# Substitutions in a minibinder against a But2 domain protein

The target was the ubiquitin 3 binding protein But2 C-terminal domain-containing protein from Hypocreomycetidae.

Target sequence: MLFKTIIAATIAATSALAAPLEARNVSSSYFTPSNTWQYSVRDGAIATASSLVEIYKSTGNGGRDQTALVTFTYPAAARNKQCQLEFHLPANASPAGSKKIDVFSSSKPSPGPTSGWSPGNQRNNHIGRLSVVTGGAATWDATYRPSLAVKTPCKAPGTVEAFELVGVWDFDSINWNPSSEYGLRIVY

Starting binder: QPLTPEQRYERAQREYDEASRRLEEARRTGTGVAEAEAEEDRIWSRRGSPLQTAQRALQEAVRRAAQ

In silico complex, binder last:
Amino acid sequence: MLFKTIIAATIAATSALAAPLEARNVSSSYFTPSNTWQYSVRDGAIATASSLVEIYKSTGNGGRDQTALVTFTYPAAARNKQCQLEFHLPANASPAGSKKIDVFSSSKPSPGPTSGWSPGNQRNNHIGRLSVVTGGAATWDATYRPSLAVKTPCKAPGTVEAFELVGVWDFDSINWNPSSEYGLRIVY
Amino acid sequence: QPLTPEQRYERAQREYDEASRRLEEARRTGTGVAEAEAEEDRIWSRRGSPLQTAQRALQEAVRRAAQ
């Protein structure tokens, strides 16, 4: 018997049964970043990313790579749930290059825009590698545990976590509107 | 001639990419995964790593040149 969960409702106490099914049409529950920032590897600057953020990596470009710094704040709705990172692009996106993203934790979230390094990207643990597709969720090529690359208990409401999204190997160009539902999200 | 900060960064990045490719191969064959993970981690993740050191040196050189 398969159960589906309705967003914004606690189901543990209910169970609508019926056998047969259970189906209640529900959307996946998820939350989007509280902030997204553009990081420049060459100069260590952090810029606000409001309508566009990019992951750009190329050999021979003098270190003119761009990464995305993403901050989440856990909502009350995720309490006592299982959380996992997902990455989504719209159907009309045009990712190029390896079309892979390395996901890292950041040891500290960005404090806001800076004109150079301090505090920089604060890159920490490698969580996993994603292969992006258009019009859907990226798939995990590799995951490292424990991490949000696999289902993991959601953190307490108000907890802040930060990540960095980085291109892989010789060339990547991947971008999205960080104010939209696209980019990194946490599903629960 | 000594390498420029850009060249040092690009070399460190290439060494990481090579270690990353070896790790992917190790996972595919099931052989040497722990060793390949440790090497990727050494180049990139740890404080004082070659890649993080090269990034910081590049950023500092760019800052000085802008003054």

Every structure and binding effect described here was computed, and none was measured.

## Tyr9 to Arg and Leu58 to Tyr

In the binder's first helix, Tyr9 lay against the target's Val41 and Gly63 and hydrogen-bonded to its Asp65. Leu58, in the third helix, rested on the target's Arg42. Replacing both was predicted to be severely damaging. The variant had no reliable placement on the target, and either substitution could have been responsible.

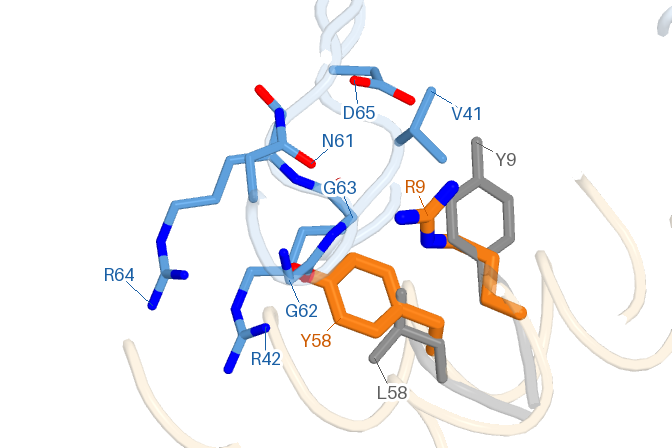
Tyr9 to Arg and Leu58 to Tyr overlaid on the earlier pose near target Val41, Arg42 and Asp65, with old side chains gray, new ones orange and target residues blue. Only one of the repeated predictions is pictured each time, with dashes for its possible hydrogen bonds; the text goes by what most predictions agree on, which may be fewer bonds.

## Tyr9 to Arg

This variant replaced only the tyrosine that spanned the target's Val41, Gly63 and Asp65. Computed binding fell sharply, again without a dependable pose. Arginine could in principle pair with Asp65, but it probably could not replace a flat ring lying on a valine and a glycine.

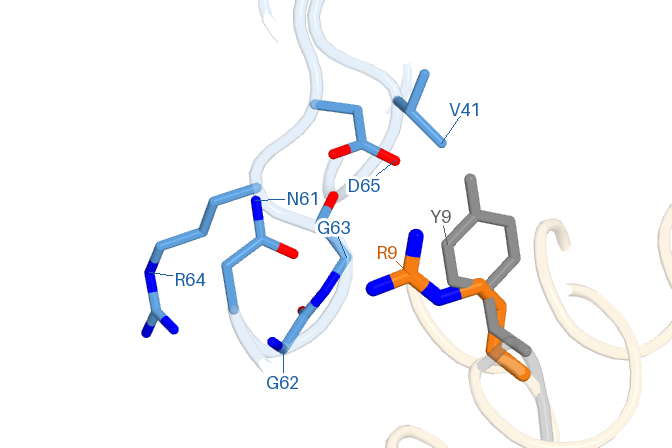
Tyr9 to Arg overlaid on the earlier pose near target Val41, Gly63 and Asp65.

## Leu58 to Gln

Glutamine replaced the binder leucine that touched the target's Arg42. The substitution was predicted to be strongly deleterious, leaving the binding mode unresolved. A compact nonpolar side chain may be needed here, to cover the arginine's hydrocarbon stem or to steady the binder's helices.

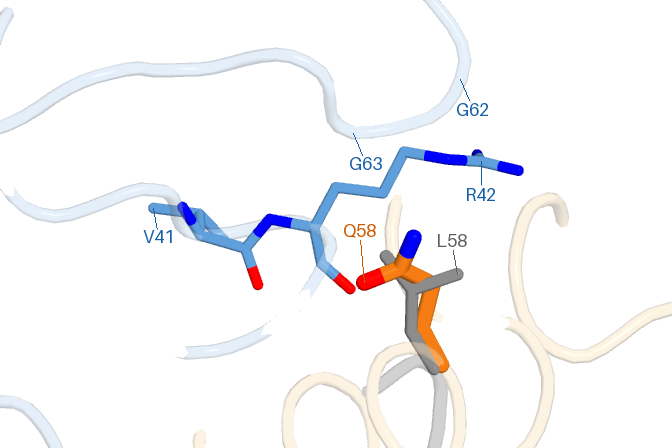
Leu58 to Gln overlaid on the earlier pose near target Val41 and Arg42.

## Arg56 to Ala and Leu58 to Glu

The binder's Arg56 leaned on the target's Trp117, and Leu58 on its Arg42. This variant was far inferior by the score and had no trustworthy pose. The chance of a salt bridge to Arg42 did not rescue it, which fit a preference for leucine at 58, although removing Arg56 may also have mattered.

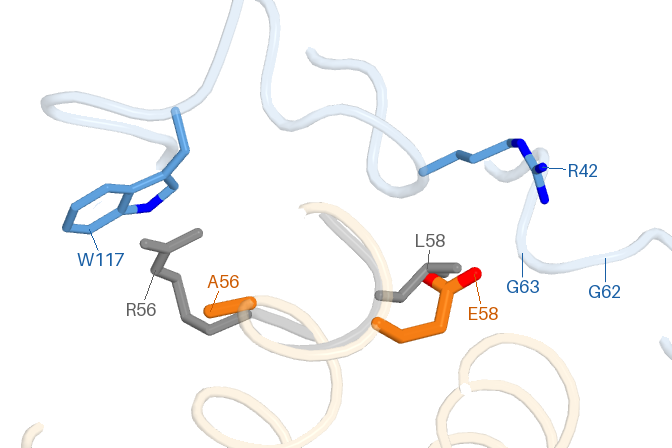
Leu58 to Glu and Arg56 to Ala overlaid on the earlier pose near target Arg42 and Trp117.

## Gln13 to Arg and Gln52 to Glu

Gln13 in the first helix contacted the target's Lys57, while Gln52 in the third only grazed its Arg123. The pair was predicted to be very harmful, and no convincing complex emerged. A bulky positive side chain beside Lys57 was a plausible cause, though it was not tested alone.

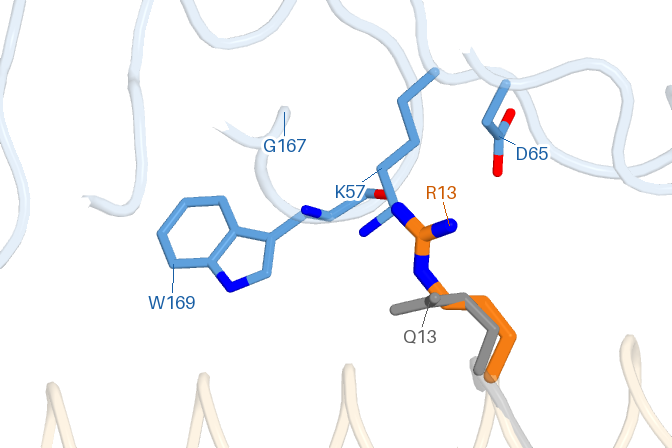
Gln13 to Arg overlaid on the earlier pose near target Lys57, Asp65 and Trp169.

## Glu37 to Ser

Glu37, in the binder's second helix, lay against the target's Tyr144. Serine was predicted to be neutral, and the starting design remained the running best. Ser37 made no lasting target contact, and the binder's Ser20 lost its hydrogen bond to the target's Trp169. The glutamate had apparently contributed little.

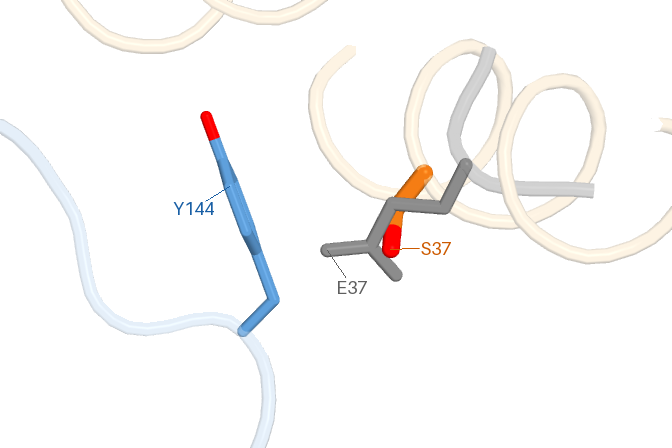
Glu37 to Ser beside target Tyr144.

## Glu24 to Asp and Gln52 to Glu

The first helix's Glu24 touched the target's Trp169 but sat near the like charge of its Asp141. Gln52 brushed the target's Arg123. Computed binding went up, and this variant became the running best.

Asp24 kept the Trp169 contact, and its shorter reach may have eased repulsion from Asp141. Glu52 had no persistent target contact. Neither substitution was isolated, but the presence of Glu52 here pointed to Arg13 as the likelier problem in the earlier pair.

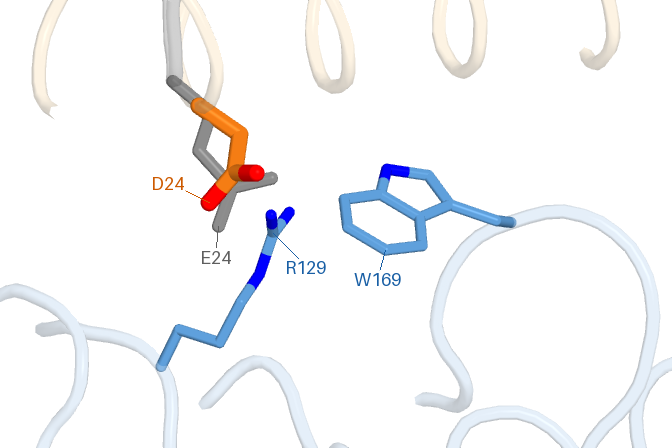
Glu24 to Asp beside target Arg129 and Trp169.

## Gln59 to Trp

From the third helix, Gln59 hydrogen-bonded to the target's Tyr39 and Val41 backbone, and fitted against its Asp43, Gly44 and Trp117. Tryptophan was predicted to be highly damaging. It kept that packing, reached the target's Gly116 and bonded to the Asp43 backbone, but both original hydrogen bonds disappeared. Added bulk seemed a poor exchange for an amide that can both donate and accept hydrogen bonds.

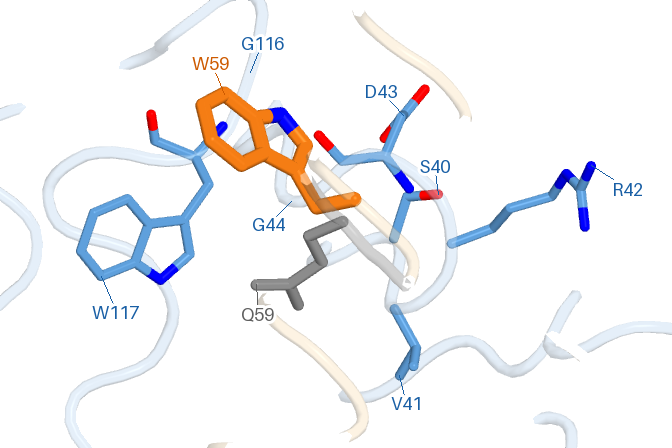
Gln59 to Trp among target Val41, Asp43, Gly44, Gly116 and Trp117.

## Tyr9 to Leu and Gln59 to Leu

Leucines replaced the binder's hydrogen-bonding partners for the target's Asp65 (Tyr9) and for its Tyr39 and Val41 backbone (Gln59). Computed binding dropped steeply, and the pose became uncertain. The effects could not be separated, but both sites plausibly needed more than a nonpolar surface.

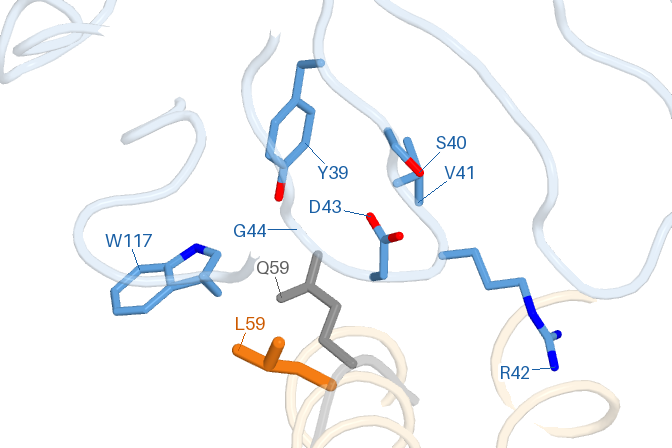
Gln59 to Leu overlaid on the earlier pose near target Tyr39, Val41 and Trp117.

## Arg21 to Leu and Arg56 to Gln

The first helix's Arg21 lay on the target's Trp169 and formed a salt bridge with its Asp170, while Arg56 rested on its Trp117. The variant was markedly inferior by the score. Both new residues only skimmed their tryptophans, the salt bridge was gone, and the binder's Ser20 and Asp24 also lost interactions with Trp169. Arginine's length and flat charged tip probably suited these rings, though the cost could not be divided between the positions.

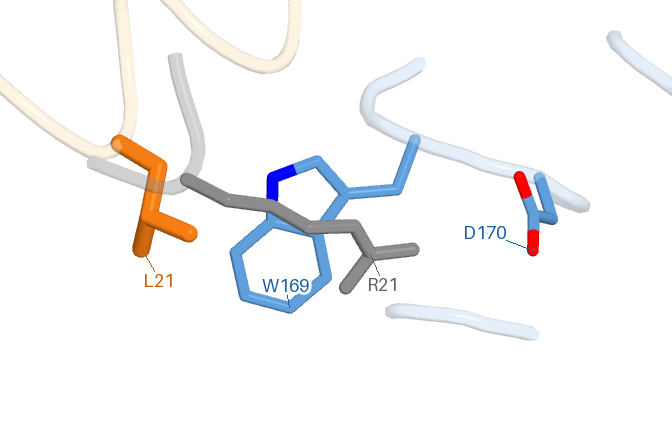
Arg21 to Leu beside target Trp169 and Asp170.

## Asp17 to Asn

Asp17, in the first helix, formed a salt bridge with the target's Lys57 and touched its Trp169, but lay close to its negative Asp170. Asparagine was predicted to be tolerated without a clear gain, so it was not carried forward. Asn17 hydrogen-bonded to Lys57 and the Trp169 backbone. Relief of repulsion may have roughly offset the lost salt bridge.

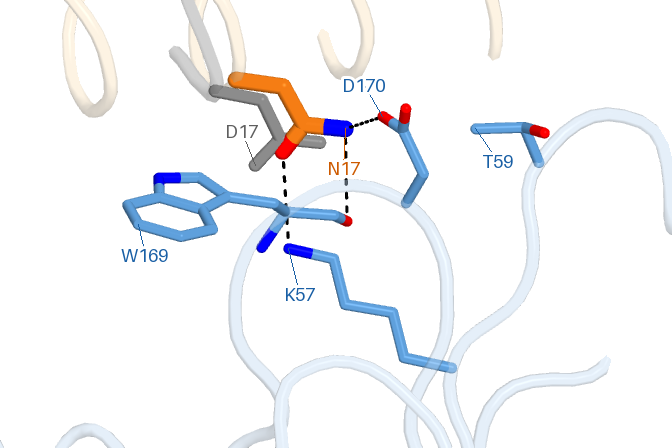
Asp17 to Asn among target Lys57, Trp169 and Asp170.

## Glu10 to Arg and Glu40 to Trp

The first helix's Glu10 sat on the target's Gly60 and hydrogen-bonded to the backbone of its Asn61 and Gly62. The second helix's Glu40 bonded to the target's His126 and Tyr144. Together the substitutions were predicted to be harmful.

Arg10 bonded to the target's Ser58 backbone and Asn61 and formed a salt bridge with its Asp65, while Trp40 merely lay against His126. The binder's Arg21 also lost its salt bridge to the target's Asp170. The new contacts apparently did not repay the loss of the carboxylates' hydrogen bonds.

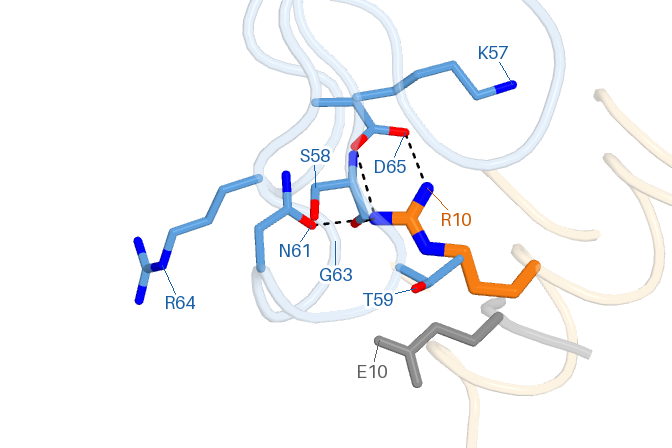
Glu10 to Arg near target Ser58, Thr59, Asn61 and Asp65.

## Arg27 to Phe and Glu37 to Lys

Arg27, in the first helix, contacted the target's Ala142 and Tyr144 and hydrogen-bonded to the tyrosine, which Glu37 by now scarcely reached. The pair was predicted to be beneficial and was carried into the running best.

Phe27 covered Ala142 and Tyr144, and Lys37 settled against Tyr144 despite the target's nearby Arg145. The binder's Leu23 also met Tyr144, and its Asp24 gained a salt bridge to the target's Arg129, although its Glu40 stopped bonding to Tyr144. Better nonpolar coverage of the tyrosine was a likely explanation, with the credit belonging to the pair.

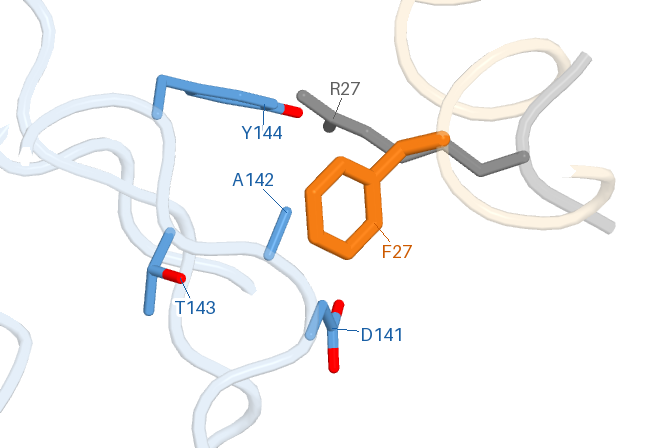
Arg27 to Phe beside target Ala142 and Tyr144.

## Tyr9 to Leu and Tyr16 to Lys

Tyr9 lay across the target's Val41 and Gly63, while Tyr16, on the same helix, only lightly touched its Asp102, Phe104 and His126. This variant was predicted to be severely deleterious and gave no credible pose. Every variant lacking Tyr9 had behaved this way, so its loss may have sufficed, leaving the effect of Lys16 unknown.

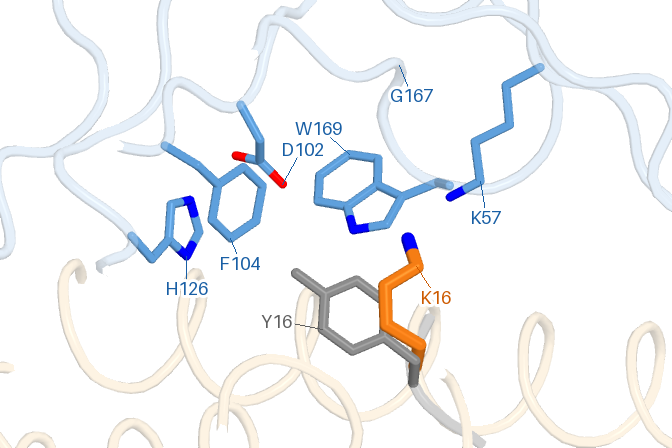
Tyr16 to Lys overlaid on the earlier pose near target Asp102, Phe104 and His126.

## Phe27 to Lys and Lys37 to Asn

The binder's Phe27 and Lys37 both lay on the target's Tyr144, with Phe27 also touching its Ala142. Computed binding went down, and the running best kept both residues. Lys27 contacted only Ala142, and Asn37 made just glancing contact with the target's Tyr144 and Arg145. Uncovering the tyrosine probably accounted for the decline.

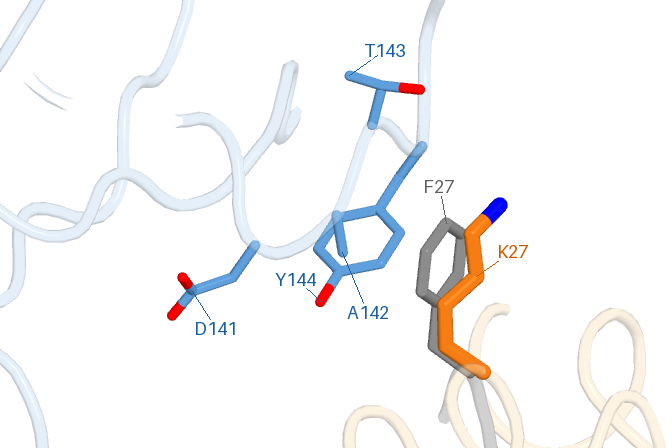
Phe27 to Lys beside target Ala142 and Tyr144.

## Asp17 to Asn with Phe27 and Lys37 present

Asp17 still paired with the target's Lys57, touched its Trp169 and sat near its Asp170. In this background asparagine was predicted to be advantageous, and the variant became the running best.

Asn17 hydrogen-bonded to Lys57 and the Trp169 backbone as before, and now also to Asp170. The binder's Gln13 gained a hydrogen bond to the target's Asp65, and its Lys37 gained one to the target's His126. A neutral amide could plausibly satisfy both charged neighbours, but the contacts did not explain why these extra bonds appeared only in this background.

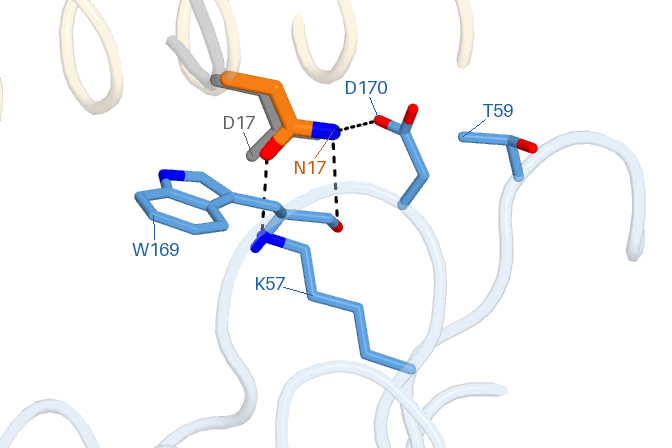
Asp17 to Asn among target Lys57, Trp169 and Asp170.

## The overall best design

The best design carried Asp17 to Asn, Glu24 to Asp, Arg27 to Phe, Glu37 to Lys and Gln52 to Glu. It was far superior to the start by the score, and its interface was predicted with confidence.

Final binder: QPLTPEQRYERAQREYNEASRRLDEAFRTGTGVAEAKAEEDRIWSRRGSPLETAQRALQEAVRRAAQ

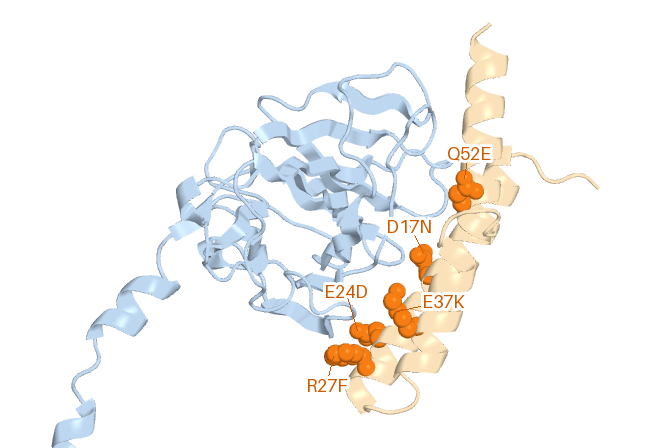
The final complex, with the target pale blue, the binder pale orange and the substituted side chains as orange spheres.

## What this target wants from a binder

The predictions favored three binder anchors around the target's loop from Val41 to Asp43: an aromatic Tyr9, a compact nonpolar Leu58 and a hydrogen-bonding Gln59. Each was highly sensitive to a single substitution.

Around the target's Trp169, the predictions favored a neutral amide at binder position 17, though only with Phe27 and Lys37 present. Evidence from paired substitutions supported arginine at 21 and a short acid at 24 in the same region, with Phe27 and Lys37 covering the target's Tyr144. Similarly indirect evidence supported keeping Glu10 for the target's glycine-rich loop, Glu40 for its His126 and Arg56 for its Trp117. The binder's Glu6, Ser20, Trp44, Gln55 and Val62 also contacted the target but were never varied.

The predictions disfavored replacing the ring at 9, putting polar or larger residues at 58, trading the amide at 59 for hydrophobic bulk and, less certainly, placing a positive charge at 13 beside the target's Lys57.